User: How can an antibody grip a protein surface where greasy side chains lie among charged ones and exposed strand backbone? The target is GrpE from Cyanophyceae, possibly just one domain of it.

Target: MLNSDRQGIELIRRNFLDLLKQHQIVPISVLEQKFDPECMYALGQQTSDAPPNTVIQEVVRGYRYRDRVLREAQVIVSTDKTR

Starting antibody Fv: VH: QVQLQESGPGLVKPSETLSLTCTVSGGSISSSRYSWGWIRQPPGKGLEWIGSIFYKNITLYNPSLKSRVTISVDTSKNQFSLKMNSMTAADTAVYYCARLRLVIVLDVGFRRVWVIDYWGQGTLVTVSS VL: QSALTQPPSVSGAPGQRVAISCTGSSAKIGRSFIVHWYQQLPRTAPKLLIYGNNKRPSGVPDRFSGSQSGTSASLVITGLQPEDEADYFCQSIDRRSFIQVFGTGTKVTVL

This is the structural model for those sequences.
Amino acid sequence: MLNSDRQGIELIRRNFLDLLKQHQIVPISVLEQKFDPECMYALGQQTSDAPPNTVIQEVVRGYRYRDRVLREAQVIVSTDKTR
Amino acid sequence: QVQLQESGPGLVKPSETLSLTCTVSGGSISSSRYSWGWIRQPPGKGLEWIGSIFYKNITLYNPSLKSRVTISVDTSKNQFSLKMNSMTAADTAVYYCARLRLVIVLDVGFRRVWVIDYWGQGTLVTVSS
Amino acid sequence: QSALTQPPSVSGAPGQRVAISCTGSSAKIGRSFIVHWYQQLPRTAPKLLIYGNNKRPSGVPDRFSGSQSGTSASLVITGLQPEDEADYFCQSIDRRSFIQVFGTGTKVTVL
């Protein structure tokens, strides 16, 4: 991908997020956070160096409208290295 | 059409390890849309989730069984397997292998959830000395 | 442990309507309750009957329907037929542990 194409795509993304924020719709921050069933759905677990039940991958971005979860984030979380 | 076939011993002694294999035909085990699971049913009783594996190392294990269960995939043989240590009489059950498909449900936005869309025929495992 | 609660049995005459409830706790269900239903005919493996609360896979008759409200879901069989005599299990996800959990099962008897 050319640098100009990447910059154009990133600008479109930022403008979209700014538009959503103007309407009080913001993404849910999940990476490296502890799993929170109120705003996240776990697709599975994977062994890693992170503490157990830490989000290690965001698969689908979640969003809030004001104080409500519009769409849960879908994540992969860490598990113990017991195998 | 995908088909799932369990294979393994029907009789296991107490404290020994159960090893079951599920052979998948009519589809690839490597698909990014499917996970592969094990469920058991004691005779005359309900269904109990054991666990599943997505890809090579993304797992979901029943917490009550996690300490003695390992599910693994052999892509070269298009198979996945269950190992369960320290078997007791309470582990006597029909064991099913299963395919799970990730589906989208549009009730509160876009949610992706696992659903079991195919089951093997089941294999009875009896734990007895 | 205790997963989803279903009545142990329901019965009906051919042609009648039966309903099977599936109830979870708010701690296990959370904000959204998504339920799948499986039919297990005698001495056979279970088979997917309803998924995503109310969707029927290809080949499932439209006399089977599902619905969900709050922490409860319902499977309804209208026009009950002798071949519907089976065990029915609901299944959802434990929100806290994110593992799959089954209901206790309901035996449908056709009189």

Reply: It has to cover the nonpolar patches while giving partners to any polar groups it takes away from water. The structures and binding effects here are all computed, not measured, and may be mistaken. Residues marked HC or LC belong to the antibody's heavy or light chain, each numbered sequentially; unmarked residues are GrpE's.

User: What does LC p.Phe98Ile do in CDR-L3?

Reply: It comes out behind the starting design in the prediction. The LC Phe98 ring rests against Phe35, Ala42, Gln45 and Val77, whereas the isoleucine variant has no reliable placement. Greasiness alone probably cannot replace a broad, flat ring here.

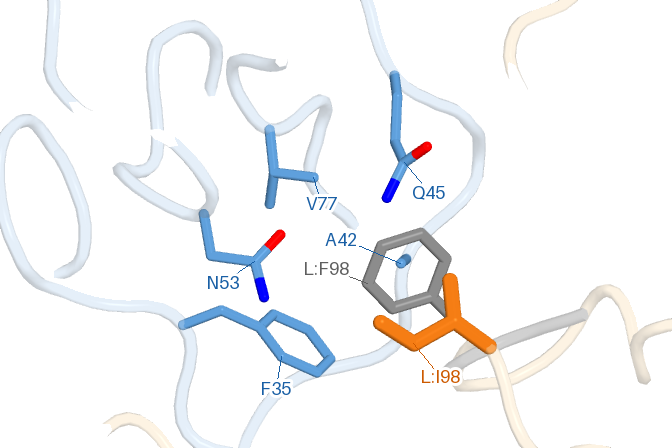
LC p.Phe98Ile near Phe35, Ala42, Gln45 and Val77, with the old side chain gray, the new one orange and the target's residues blue. Each close-up shows one of several predicted models, with close polar atoms joined by dashes; only those that persist from model to model count as bonds in the text.

User: And HC p.Tyr61Ser, in CDR-H2?

Reply: The modelled interaction gets weaker. HC Tyr61 lies against Arg83, and with serine the arrangement of the complex becomes uncertain. Serine keeps a hydroxyl but presumably lacks the reach and surface to support an arginine.

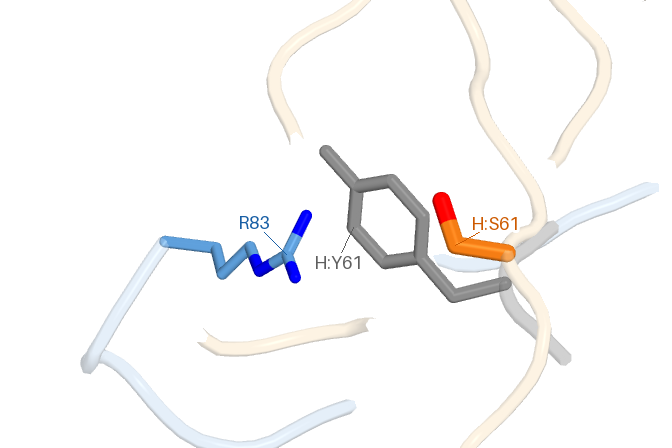
HC p.Tyr61Ser beside Arg83.

User: What about HC p.Ile58Ser, in the same loop?

Reply: That variant is less likely to bind, by the model. HC Ile58 covers Gly44 and Ile76; the serine version finds no dependable fit. Glycine leaves room for a neighbour's bulk, which a small polar residue probably fails to supply.

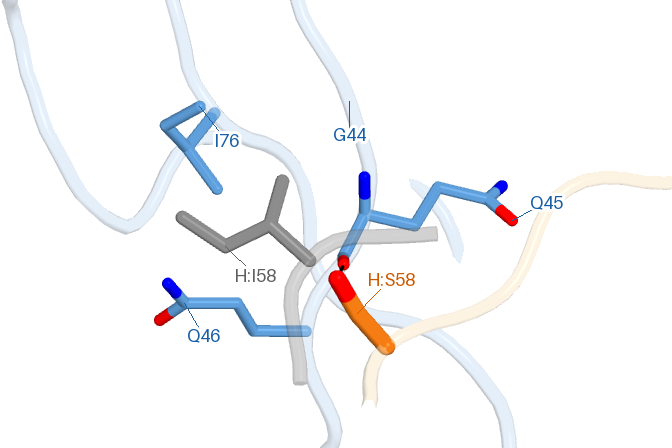
HC p.Ile58Ser with Gly44, Gln45, Gln46 and Ile76.

User: How does HC p.Arg111Glu fare in CDR-H3?

Reply: It falls behind in the prediction. HC Arg111 forms a salt bridge with Glu72. Glutamate would turn that attraction into repulsion, a plausible reason why no convincing complex emerges.

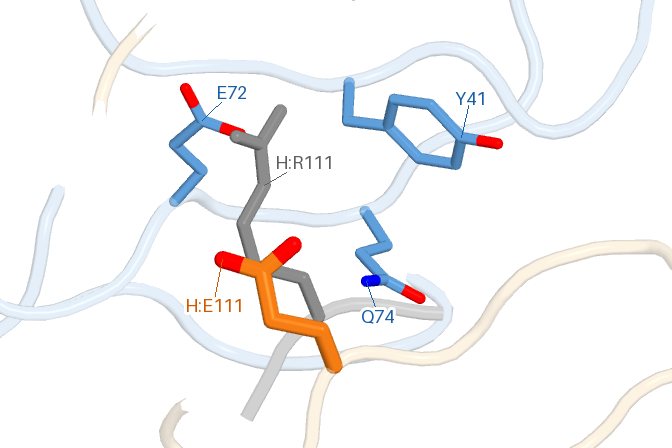
HC p.Arg111Glu with Tyr41, Glu72 and Gln74.

User: And next door, HC p.Arg112Val?

Reply: By the model, binding is less likely. HC Arg112 leans on Gln74, and with valine the antibody's position is unresolved. Valine's branched, nonpolar side chain may be a poor neighbour for that polar amide.

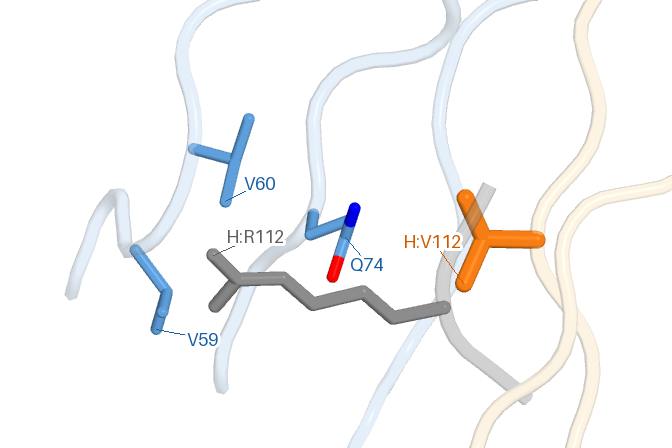
HC p.Arg112Val with Val59, Val60 and Gln74.

User: What happens with LC p.Phe98Asp?

Reply: The modelled interaction weakens, so the starting design is still the best design so far. The ring's contacts with Phe35, Ala42, Gln45 and Val77 give way to an uncertain complex. Like isoleucine, aspartate lacks the aromatic surface, and it would also put charge in a largely nonpolar spot.

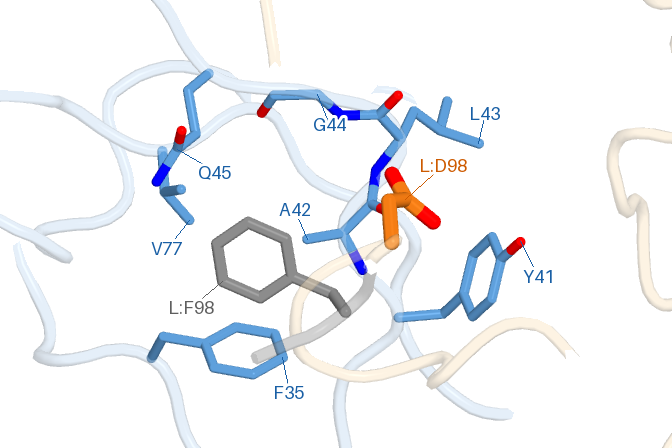
LC p.Phe98Asp laid onto the earlier design's pose, among Phe35, Ala42, Gln45 and Val77.

User: What comes of HC p.Val113Ser in CDR-H3?

Reply: It comes out about level in the prediction and is not kept. HC Val113 presses on Tyr41, which serine only grazes. Meanwhile HC Leu102 reaches Tyr41 and HC Leu60 meets Gln45, perhaps making up the loss.

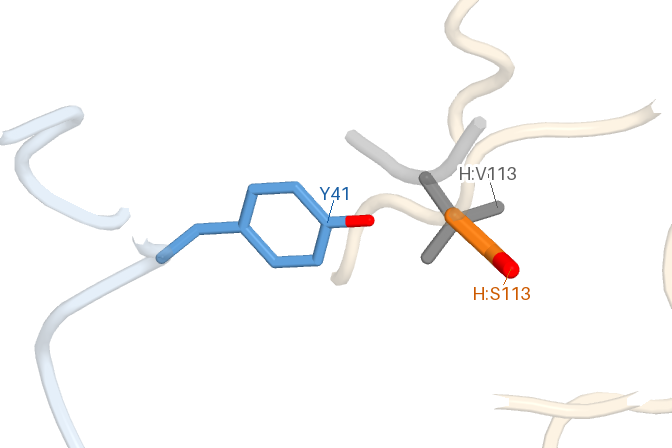
HC p.Val113Ser beside Tyr41, with the old binder laid onto the new pose.

User: And HC p.Arg112Ser?

Reply: The modelled interaction gets stronger, making this the best design so far. Where arginine only leaned on Gln74, HC Ser112 hydrogen-bonds to it, touches Tyr41 and bonds to Glu72 through its own backbone. HC Phe110 also settles against Arg71, though HC Val113 leaves Tyr41 and LC Arg95 loses its bond to the Pro37 backbone. Given valine's result, the position seems to reward a compact hydrogen-bonding group, not simply a shorter side chain.

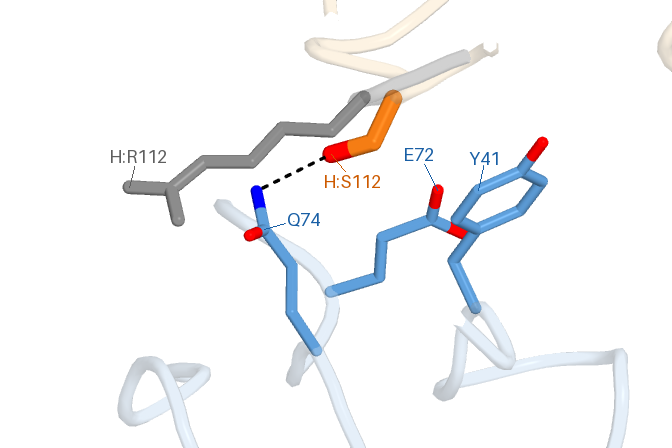
HC p.Arg112Ser with Tyr41, Glu72 and Gln74, with the old binder laid onto the new pose.

User: With that serine in place, what does HC p.Ile104Glu do in the same loop?

Reply: It comes out ahead in the prediction and is carried forward. HC Ile104 has no lasting contact with GrpE, while glutamate brushes Arg71 and Gln74. LC Arg95 gains contact with Tyr41, and HC Asn57 loses a hydrogen bond to Gln46. Attraction to the positive Arg71 may help, although the contact is light at this stage.

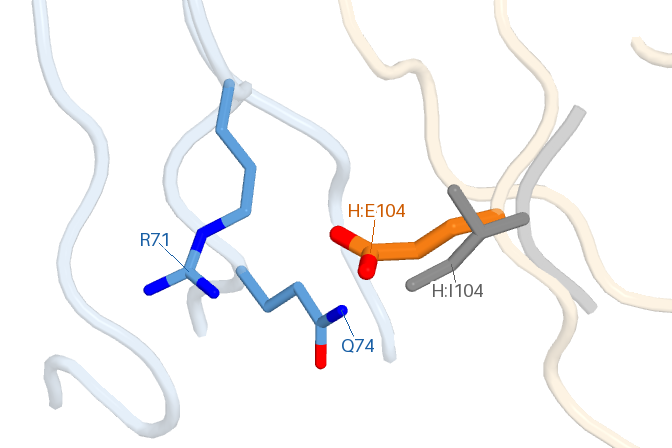
HC p.Ile104Glu near Arg71 and Gln74.

User: How about HC p.Phe54Tyr, in CDR-H2?

Reply: The modelled interaction is essentially unchanged, so phenylalanine stays. Either ring sits against Leu43, and the added hydroxyl finds no evident partner. LC Ile93 picks up contact with Tyr41, to no clear benefit.

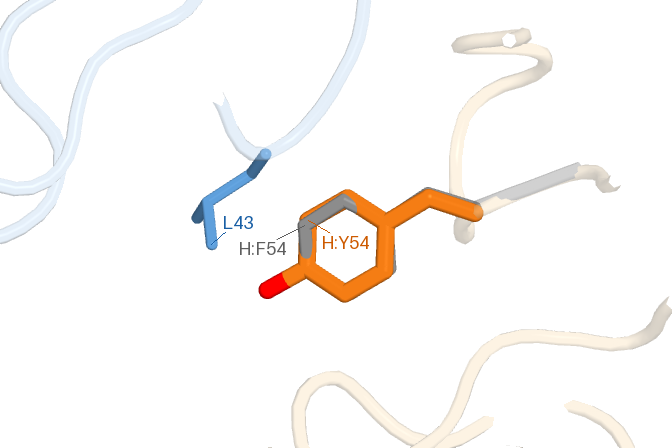
HC p.Phe54Tyr beside Leu43.

User: What does HC p.Arg111Asp do?

Reply: It is far less likely to bind, by the model. In the best design so far, HC Arg111 pairs with Glu72, rests on Val69 and hydrogen-bonds to the Glu38 backbone. The aspartate variant cannot be placed with any assurance. As with glutamate, losing the positive group and bringing an acid toward Glu72 is the likely cause.

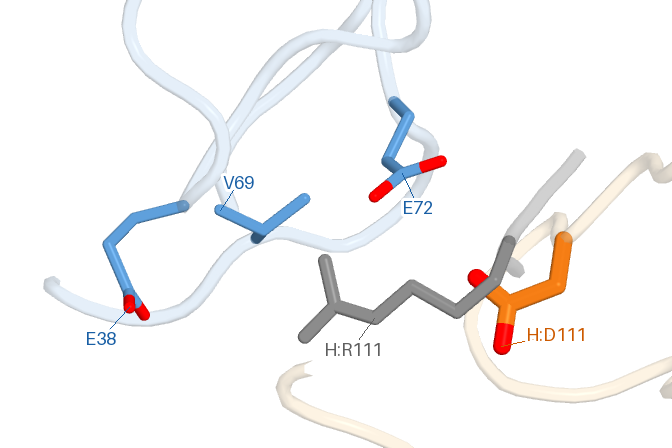
HC p.Arg111Asp laid onto the earlier design's pose, with Glu38, Val69 and Glu72.

User: And HC p.Leu102Val, also in CDR-H3?

Reply: This one is more likely to bind, by the model, and becomes the best design so far. HC Leu102 lies against Tyr41 and Leu43, whereas valine only skims Leu43 and Gln74. That thinner contact does not explain the gain.

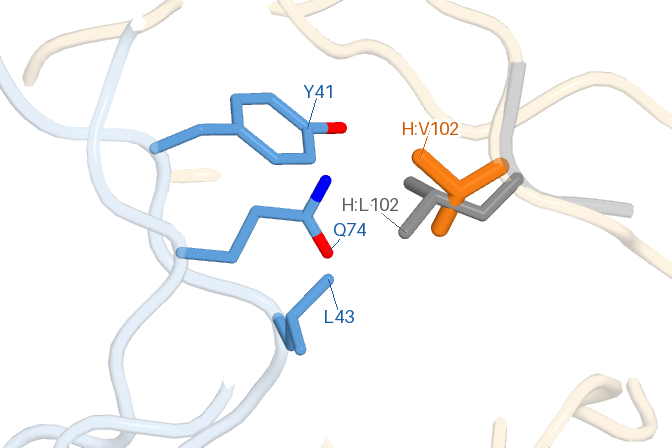
HC p.Leu102Val with Tyr41, Leu43 and Gln74.

User: What about HC p.Lys56Thr in CDR-H2?

Reply: The prediction puts it behind, and lysine stays. HC Lys56 just reaches Gln46, while threonine makes no persistent contact, and HC Phe54 comes away from Ile76. The swap may shift the loop, though such small changes leave the reason unclear.

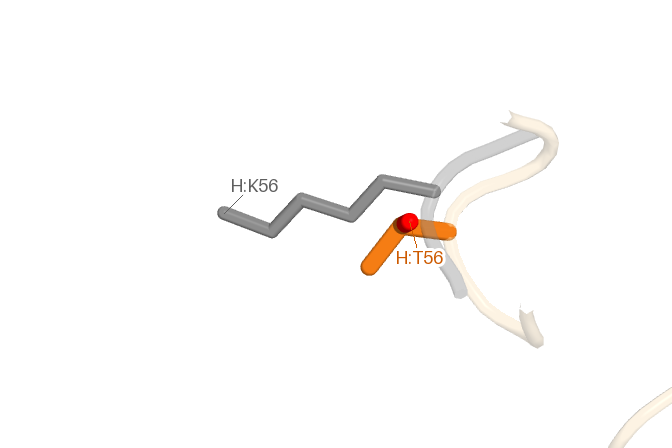
HC p.Lys56Thr, with the old binder laid onto the new pose and no target residue close enough to draw.

User: How does HC p.Phe110Ile do in CDR-H3?

Reply: It roughly ties with the best design so far in the prediction and is not adopted. Both residues lie against Arg71 and form backbone-to-backbone hydrogen bonds with Leu70 and Glu72, which suggests the ring is dispensable. New bonds from HC Tyr55 to Gln57 and from the HC Lys56 backbone to Gln46 bring no clear advantage.

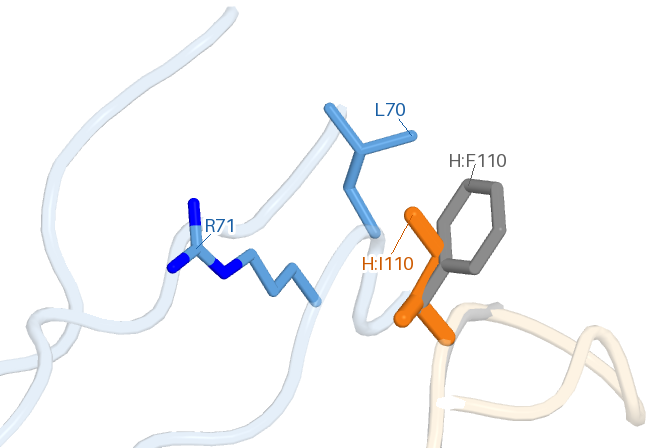
HC p.Phe110Ile with Leu70 and Arg71.

User: What if HC p.Arg111Leu, HC p.Ser112Gly and, in CDR-L3, LC p.Ile93Leu come together?

Reply: The modelled interaction gets much weaker, and the trio is dropped. No trustworthy complex remains to show new contacts. Leucine cannot make the HC Arg111 salt bridge to Glu72, and glycine lacks the HC Ser112 hydroxyl beside Gln74, while LC Ile93 had only a faint touch on Tyr41 to lose. The heavy-chain swaps are plausible causes, but this trial cannot apportion the effect.

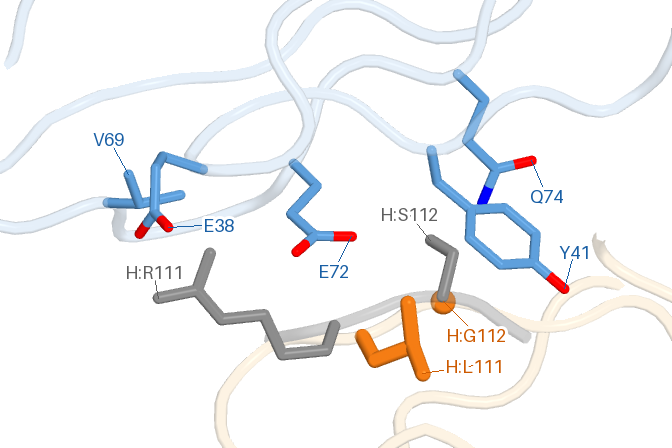
HC p.Ser112Gly and HC p.Arg111Leu with Glu38, Tyr41, Val69, Glu72 and Gln74.

User: And HC p.Ile29Val in CDR-H1, together with HC p.Phe110Ile and LC p.Ile93Glu?

Reply: The combination comes out ahead in the prediction, and all three are kept. LC Glu93 rests on Tyr41 and hydrogen-bonds to it, where isoleucine hardly reached. HC Ile110 preserves the contacts with Leu70, Arg71 and Glu72, and neither residue at HC position 29 steadily touches GrpE. HC Ile58 and the HC Lys56 backbone engage Gln46, while HC Phe54 leaves Ile76. The new bond to Tyr41 is an appealing explanation, especially as HC p.Phe110Ile alone is neutral, but no variant isolates it.

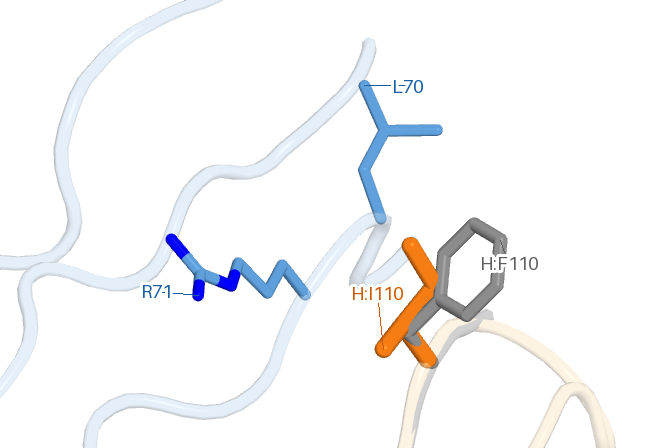
HC p.Phe110Ile beside Leu70 and Arg71.

User: Which design is best overall?

Reply: That one, which is far more likely to bind than the start, by the model, and has a confidently predicted interface. It carries HC p.Ile29Val, p.Leu102Val, p.Ile104Glu, p.Phe110Ile and p.Arg112Ser, plus LC p.Ile93Glu.

Final design: VH: QVQLQESGPGLVKPSETLSLTCTVSGGSVSSSRYSWGWIRQPPGKGLEWIGSIFYKNITLYNPSLKSRVTISVDTSKNQFSLKMNSMTAADTAVYYCARLRVVEVLDVGIRSVWVIDYWGQGTLVTVSS VL: QSALTQPPSVSGAPGQRVAISCTGSSAKIGRSFIVHWYQQLPRTAPKLLIYGNNKRPSGVPDRFSGSQSGTSASLVITGLQPEDEADYFCQSEDRRSFIQVFGTGTKVTVL

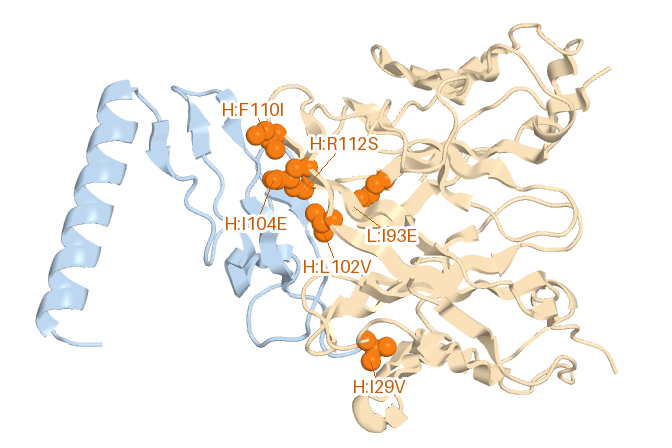
The whole final complex, with GrpE pale blue, the antibody pale orange and side chains that differ from the start as orange spheres.

User: So what does this target want from a binder?

Reply: The predictions favor an aromatic ring at LC 98 against Phe35, Ala42 and Val77, nonpolar bulk at HC 58 over Gly44 and Ile76, and tyrosine at HC 61 beside Arg83. They favor matched charges: arginine at HC 111 for Glu72, and glutamate at HC 104, which forms a salt bridge with Arg71 in the final complex. Serine suits HC 112 beside Gln74, and glutamate at LC 93 may suit Tyr41.

Backbone hydrogen bonds from HC Thr59 to Gln45 and from HC Ile110 to Leu70 and Glu72 also carry the modelled interface, along with HC Trp114 on Tyr41 and Leu43. Phenylalanine and isoleucine do equally well at HC 110, as do phenylalanine and tyrosine at HC 54, and valine is preferred to leucine at HC 102. The predictions argue against acids at HC 111, valine at HC 112, threonine at HC 56, serine at HC 58 or HC 61, and giving up the ring at LC 98.